Target, an IS110 family transposase from Rhodobacterales (possibly a single domain of it): MQDTTGIDISKPVLDAFQLATGEHRQFPNDKPGCKALMRWIGKAPARVVFEPTGPCHRLLEQSLTRAGIAIVKVKPRYTNGH

Starting nanobody, numbered sequentially along the chain rather than by an antibody scheme: QVQLQESGGGLVQAGGSLRLSCAASGSLSSINLMGWYRQAPGKQREFVAISSRTEAGYAGSVKGRFTISRDNAKNTVYLQMNSLEPEDTAVYYCNVKQGNGQYWGQGTQVTVSA

The two are predicted to dock like this:
């Protein structure tokens, strides 16, 4: 029962996706957008994962921390050709 | 506009393996999600796998047997399918999500015989 949300962060937008279902939604990378993203994730995902992107992840991280949601910061995946 | 071309489908015996490829061309954003969906006869299209730059996710029915990967230099996504079962028989569709849109390939047939 893994409830993990991945988020790709860029300066203007946050692209959120659920790893188990493939559902995806884009939100602005600003305070209202982070609020909408929190509503879309729901109450308590097991964790949220993202790659740190300089200052672009600050609002998201603050929002997740305030909500008590577990954060996993990751590096780009190693490409495995099999 | 993004164009997607799948390849690698075919007929394989149960327990066998196949590797699907999907090459993306056109106006591909640097931020995108690439994935695979499938549709068996008489069923709705269902999620198989999705990949970002950093994460991969899988439907429960394929987890542990299928592996999604990407070659960002070639704008190509792959699906390695191992331990294939007759229930995996379907048309497999490549999918790219970027911005508020998504794009679909024409599909490639995978048939798994007992």
């Amino acid at each position: 029962m893994q409830d993990t949300t991945g988020i790709d962060i860029s300066k203007p937008v946050l692209d959120a996706f659920q790893l188990a279902t493939g559902e995806h939604r884009q939100f602005p990378n600003d305070k209202p957008g982070c609020k909408a993203l929190m509503r879309w994730i729901g109450k308590a995902p097991a964790r949220v994962v993202f790659e740190p992107t300089g200052p672009c992840h600050r609002l998201l991280e603050q929002s997740l921390t305030r909500a008590g949601i577990a954060i996993v910061k990751v590096k780009p995946r190693y490409t495995n050709g099999h | 506009q993004v164009q997607l071309q799948e390849s690698g489908g075919g007929l394989v015996q149960a327990g066998g393996s196949l590797r699907l490829s999907c090459a993306a061309s056109g106006s591909l954003s640097s931020i995108n999600l690439m994935g695979w969906y499938r549709q068996a006869p008489g069923k709705q299209r269902e999620f198989v796998a999705i990949s970002s730059r950093t994460e991969a996710g899988y439907a429960g029915s394929v987890k542990g047997r299928f592996t999604i990967s990407r070659d960002n230099a070639k704008n190509t996504v792959y699906l390695q399918m191992n331990s294939l079962e007759p229930e995996d028989t379907a048309v497999y569709y490549c999918n790219v999500k970027q911005g508020n849109g998504q794009y679909w390939g024409q599909g490639t047939q995978v048939t798994v015989s007992a």

The site centers on the target's strands, which present Gly6, Asp8, Phe17, Gly22, His24 and Val49, with Leu19 to Thr21 and Glu51 in adjoining loops. At the start, the nanobody's Leu33 in CDR1 rests on target Phe17 and His24, its framework Phe47 covers target Ala20 to Gly22, and its Lys97 in CDR3 meets target His24. CDR2 supplies most other contacts, including a salt bridge from binder Arg53 to target Glu51. All structures and binding effects described here are computed, not measured in a laboratory.

The first round, L33F/S51R, is predicted to diminish binding sharply. Binder Leu33 had packed against target Phe17 and His24, while binder Ser51 had no steady partner. The variant cannot be placed on the target with confidence. Two larger side chains may crowd the interface, but their effects cannot be separated.

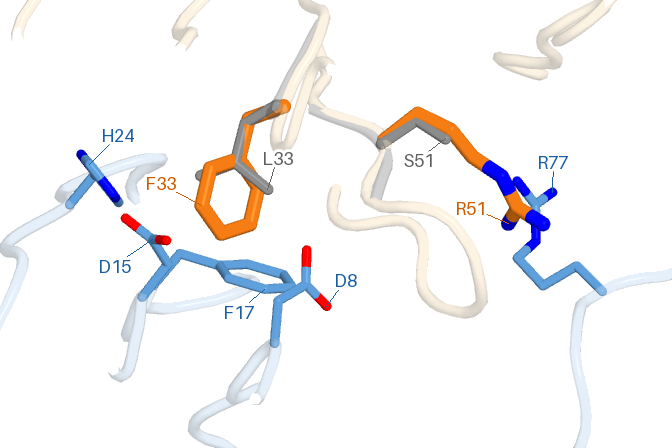
L33F/S51R laid onto the earlier pose near target Asp8, Phe17 and His24, with old side chains gray, new ones orange and target residues blue. The close-ups each come from a single predicted structure, whose polar contacts are dashed; a bond that most other predictions lack is treated as absent in the text.

L33S/T54E is also expected to hurt badly, and again no reliable pose emerges. Serine removes most of the nonpolar surface that binder Leu33 offered target Phe17. Glutamate replaces a threonine that lay against target Glu51 and Val74, so repulsion between acids is another possible cause. The starting design remains the running best.

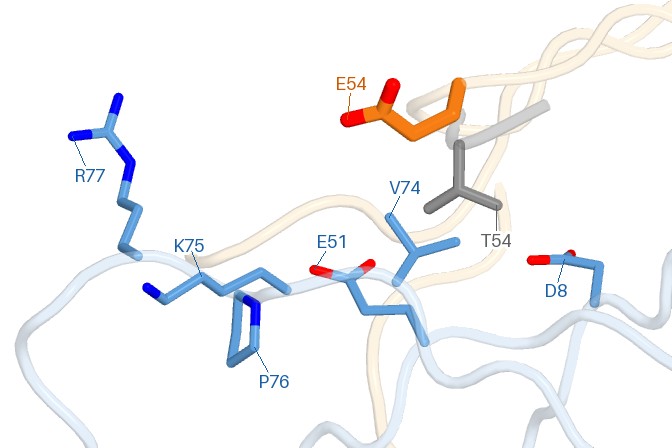
T54E near target Asp8, Glu51 and Val74.

E55L/Y58F, both in CDR2, gives a better predicted binder. Binder Glu55 had held a charge against the nonpolar target residues Phe17, Leu19 and Val49. In a shifted pose, leucine contacts target Gly6, Phe17, Val49 and Val74, and binder Ile50 also reaches target Phe17. Binder Phe58 keeps the tyrosine's backbone hydrogen bond to target Leu19. A hydrophobic side chain in a hydrophobic patch is the likely explanation, although the lost hydroxyl at 58 could contribute. Both substitutions carry forward.

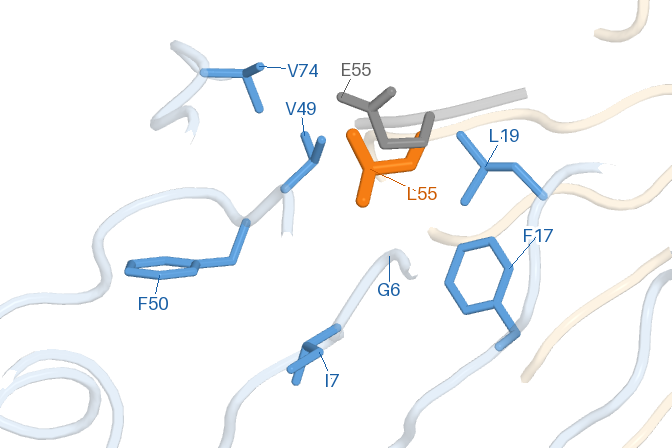
E55L among target Gly6, Phe17, Leu19, Val49 and Val74.

With I31V/F58L, the nanobody is predicted to bind more weakly than the new running best. Binder Ile31 only grazes target Asp8, Ser10 and Asp15, and valine grazes just the last of these. Binder Leu58 retains the backbone bond to target Leu19. Such small contact changes do not explain the decline, and neither substitution is kept.

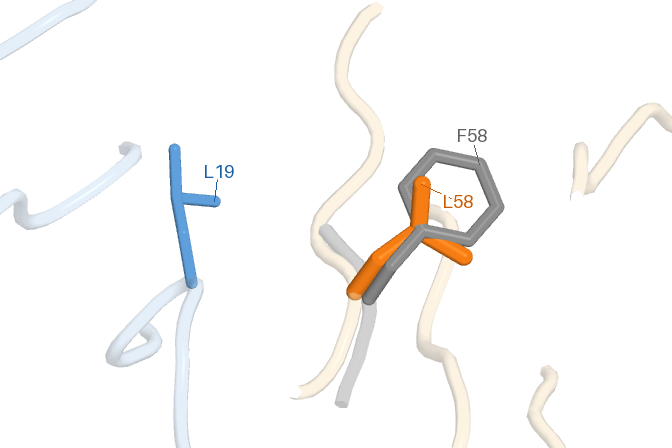
F58L beside target Leu19.

S52T/T54K makes a much poorer predicted binder. Binder Thr52 keeps the serine's contact with target Phe17 and adds a hydrogen bond to target Asp8. Binder Lys54 lies against target Glu51 and Thr53, where threonine had only brushed Glu51. However, the pose moves, breaking the backbone bond between binder Phe58 and target Leu19 and pulling binder Leu55 off target Val74. The new contacts apparently cannot make up for that displacement.

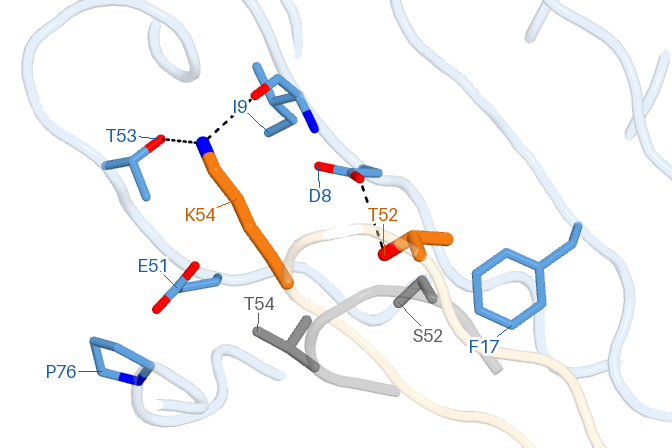
S52T/T54K with target Asp8, Phe17, Glu51 and Thr53.

The next round, L33I/G57V, is expected to hurt binding. Binder Ile33 meets target Phe17 and His24 just as leucine did, and binder Val57 presses on target Leu19, which glycine scarcely reached. The nanobody shifts and gains hydrogen bonds elsewhere, but its Phe47 loses all contact with target Ala20, Thr21 and Gly22. Giving up that framework patch may be the main cost, so far as the contacts show, and the pair is dropped.

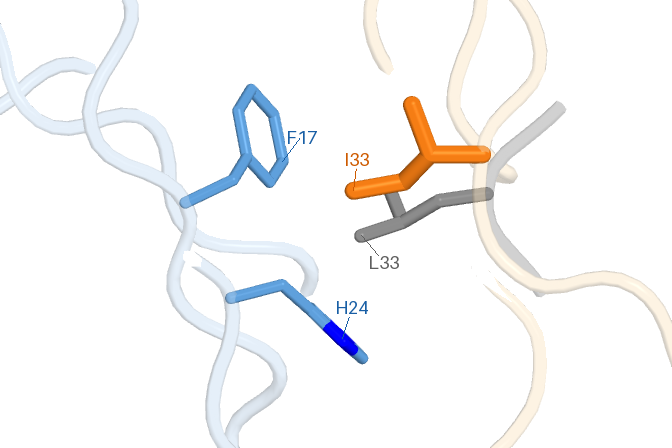
L33I against target Phe17 and His24.

S52M/L55E is predicted to diminish binding greatly. Methionine at binder position 52 extends beyond target Phe17 to Gly6 and Ile7. The restored Glu55 touches target Leu19 and Val49 but gives up the leucine's contacts with Gly6, Phe17 and Val74. The pose shifts, and the backbone bond to target Leu19 breaks again. Returning a charge to the nonpolar patch and enlarging residue 52 are both plausible causes.

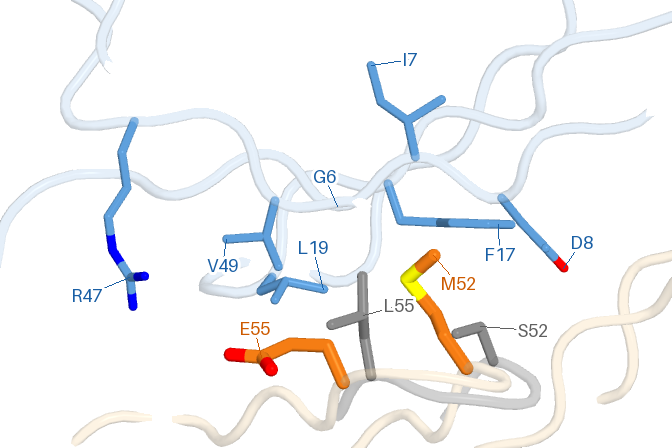
S52M/L55E near target Gly6, Ile7, Phe17, Leu19 and Val49.

K97L, a single substitution in CDR3, is predicted to bind far more weakly. Leucine contacts target His24 as lysine did. A few contacts appear elsewhere, while binder Ile50 leaves target Gly22 and binder Leu55 leaves target Val74. These changes hardly account for so large a loss. The lysine's positive charge may suit a surface with target Asp15 nearby, though no salt bridge is modelled. Lysine stays.

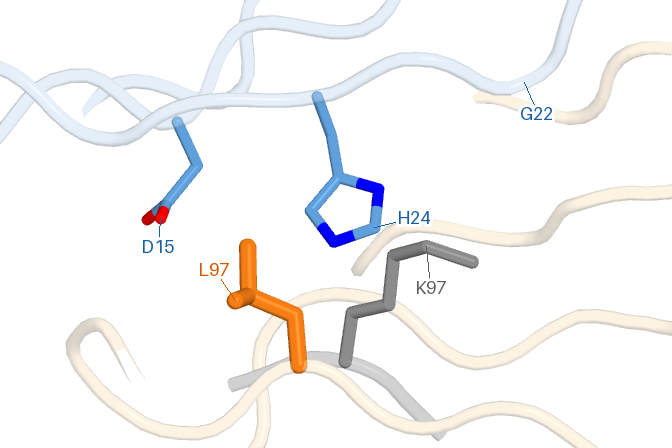
K97L with target Asp15, Gly22 and His24.

I50F/L55M is predicted to boost binding. Binder Phe50 keeps the isoleucine's contacts with target Phe17 and Gly22 and adds Leu19. Binder Met55 retains target Gly6, Phe17 and Val49, trading Val74 for Leu19 and Tyr78. Hydrogen bonds also form from binder Asn32 to target Asp15 and from the backbone of binder Arg53 to target Asp8. A flat ring and a flexible nonpolar chain probably cover this surface more fully, though neither can be credited alone. The pair joins the running best.

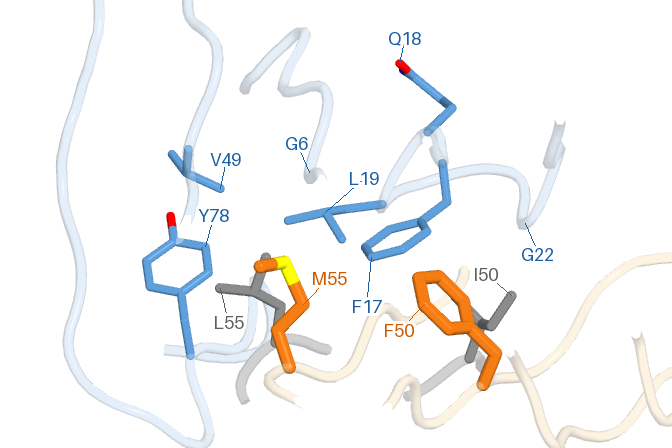
I50F/L55M against target Gly6, Phe17, Leu19, Gly22, Val49 and Tyr78.

L33P, on its own, is expected to help. Proline keeps the leucine's contact with target Phe17 but no longer reaches His24, and binder Asn32 lets go of target Asp15. Meanwhile, the backbone of binder Thr54 gains a hydrogen bond to target Asp8. The compact, rigid residue may steady CDR1 or let CDR2 settle more closely, which would explain a gain despite the lost contacts. Pro33 carries forward.

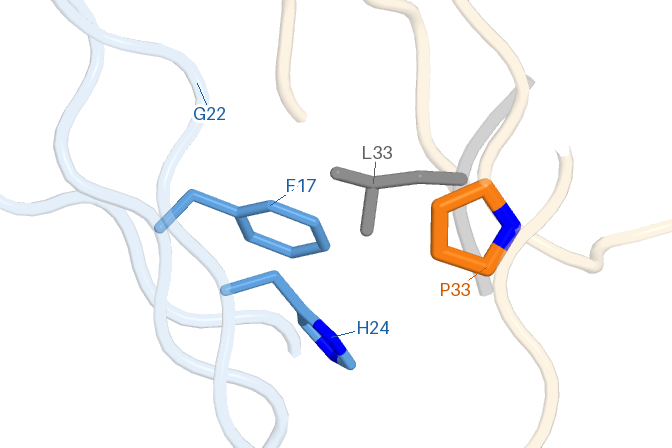
L33P near target Phe17, Gly22 and His24.

R53Y yields a poorer predicted binder. Binder Arg53 forms a salt bridge with target Glu51 and a hydrogen bond to the backbone of target Ile9. Tyrosine loses both, keeping only the main-chain bond to target Asp8, and binder Thr54 loses its own backbone bond to that aspartate. This acidic corner appears to favor arginine's charge and hydrogen-bond donors over an aromatic ring, so arginine is retained.

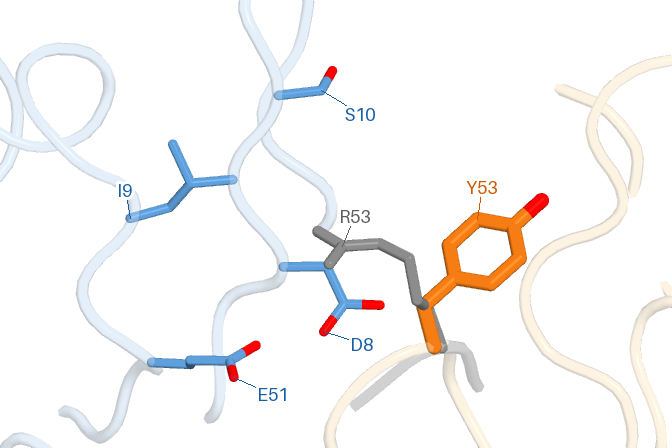
R53Y with target Asp8, Ile9, Ser10 and Glu51.

F58P is predicted to diminish binding severely. The main chain of binder Phe58 pairs with that of target Leu19, as it did with tyrosine or leucine at this position. Proline has no amide hydrogen and restricts the backbone, which probably explains why the pairing disappears. A new backbone bond to target Asn80 does not appear to compensate, and binder Phe50 also slips off target Gly22.

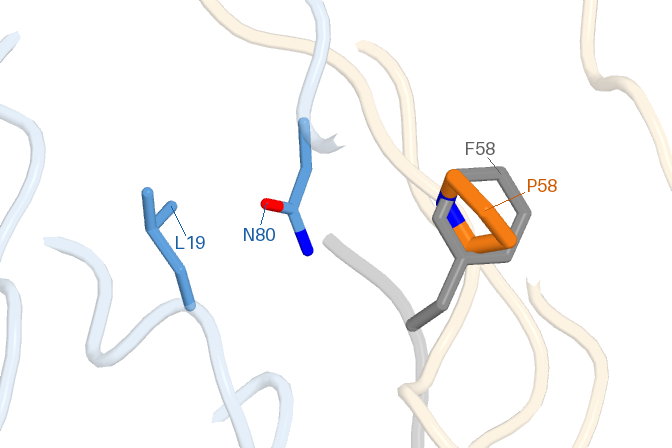
F58P with target Leu19 and Asn80.

P33F/T54H is expected to hurt a great deal. Binder Phe33 adds target Gly22 to the proline's contact with Phe17. Binder His54 loses the threonine's side-chain hydrogen bond to target Asp8 but keeps the backbone one, and it gains bonds to target Glu51 and the main chain of Arg77 and Tyr78. Binder Asn100 stops packing against target Gln26. The contacts offer no clear explanation, although both positions now hold bulkier residues. The running best is unchanged.

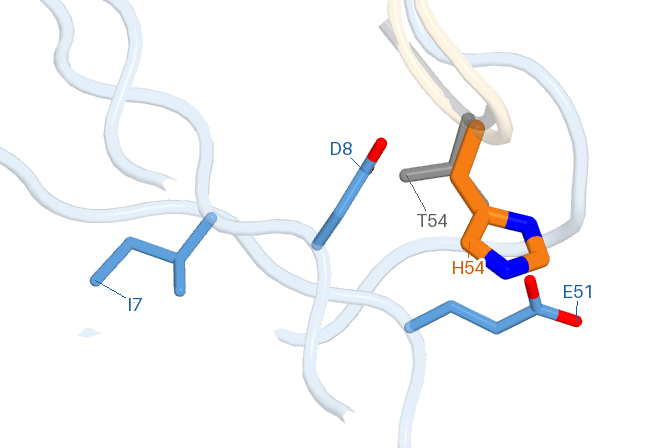
T54H beside target Ile7, Asp8 and Glu51.

The F50P variant is predicted to bind much more weakly and has no dependable pose. It removes the ring that spans target Phe17, Leu19 and Gly22. Proline cannot cover that area, and it may also distort the nanobody strand leading into the CDR2 loop.

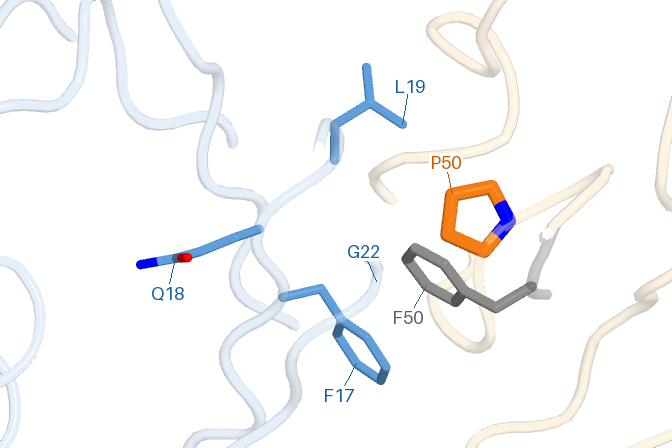
F50P near target Phe17, Leu19 and Gly22.

S52M/A59R is a far poorer predicted binder. Binder Ser52 now donates a hydrogen bond to target Asp8 while touching Phe17. Methionine contacts target Gly6, Asp8 and Phe17 but cannot replace that bond. The pose shifts and binder Phe50 leaves target Gly22. Binder Arg59, like alanine, only skims target Ala20. Suspicion falls on position 52, since every variant enlarging it has moved the pose, but each has carried a second substitution.

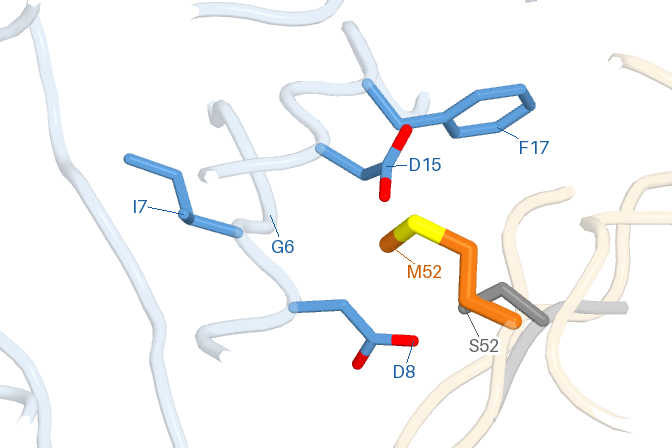
S52M among target Gly6, Asp8 and Phe17.

F50W is expected to hurt binding substantially. Tryptophan still meets target Phe17 but loses the phenylalanine's contacts with Leu19 and Gly22. The larger ring system probably cannot lie in the same orientation. Together with the proline result, this suggests that binder position 50 needs a particular size and shape as well as nonpolar character.

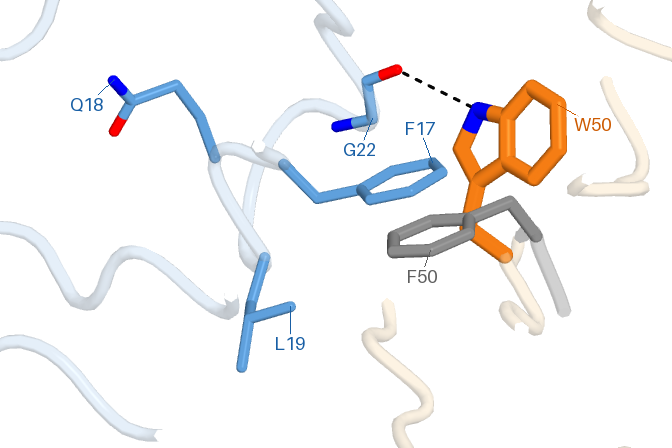
F50W near target Phe17, Leu19 and Gly22.

The best design overall is the one reached with L33P, and it differs from the start by L33P/I50F/E55M/Y58F. It is predicted to bind far more tightly than the starting nanobody, with a confidently modelled interface.

Final sequence: QVQLQESGGGLVQAGGSLRLSCAASGSLSSINPMGWYRQAPGKQREFVAFSSRTMAGFAGSVKGRFTISRDNAKNTVYLQMNSLEPEDTAVYYCNVKQGNGQYWGQGTQVTVSA

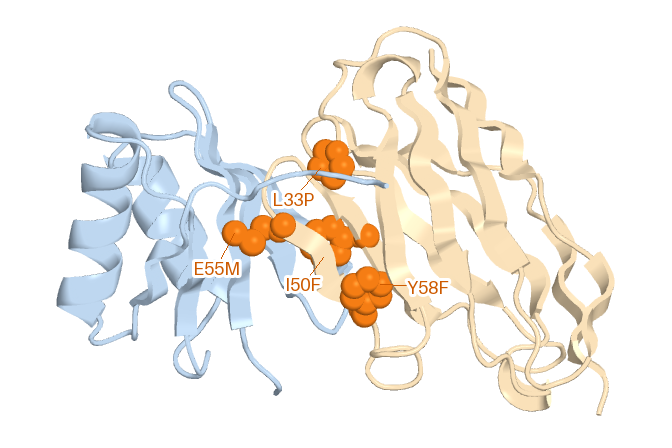
The final complex, with the target pale blue, the binder pale orange and the side chains that differ from the start as orange spheres.

For this target, the predictions favor a binder that engages a nonpolar patch and its acidic neighbors together, chiefly through CDR2. On the nonpolar side, they favor phenylalanine at binder position 50 across target Phe17, Leu19 and Gly22, and methionine or leucine at 55 over target Gly6 and Val49. Compact Pro33 rests on target Phe17, while framework Phe47 covers target Ala20 to Gly22. Binder position 58 should preserve the backbone pairing with target Leu19, preferably with an aromatic side chain.

On the polar side, the models favor small hydroxyl residues at binder positions 52 and 54 to hydrogen bond with target Asp8, and Arg53 to pair with target Glu51. In CDR3, Lys97 is worth keeping beside target His24, and Asn100 adds a bond to the backbone of target Gln26.

The clearest predicted liabilities are proline at binder position 50 or 58, tryptophan at 50, leucine at 97 and, less severely, tyrosine at 53. Evidence from paired substitutions also argues, less firmly, against extra bulk at 33, 52 or 54 and an acid at 54 or 55. Added contacts are not expected to help when they displace the ones that hold this pose in place.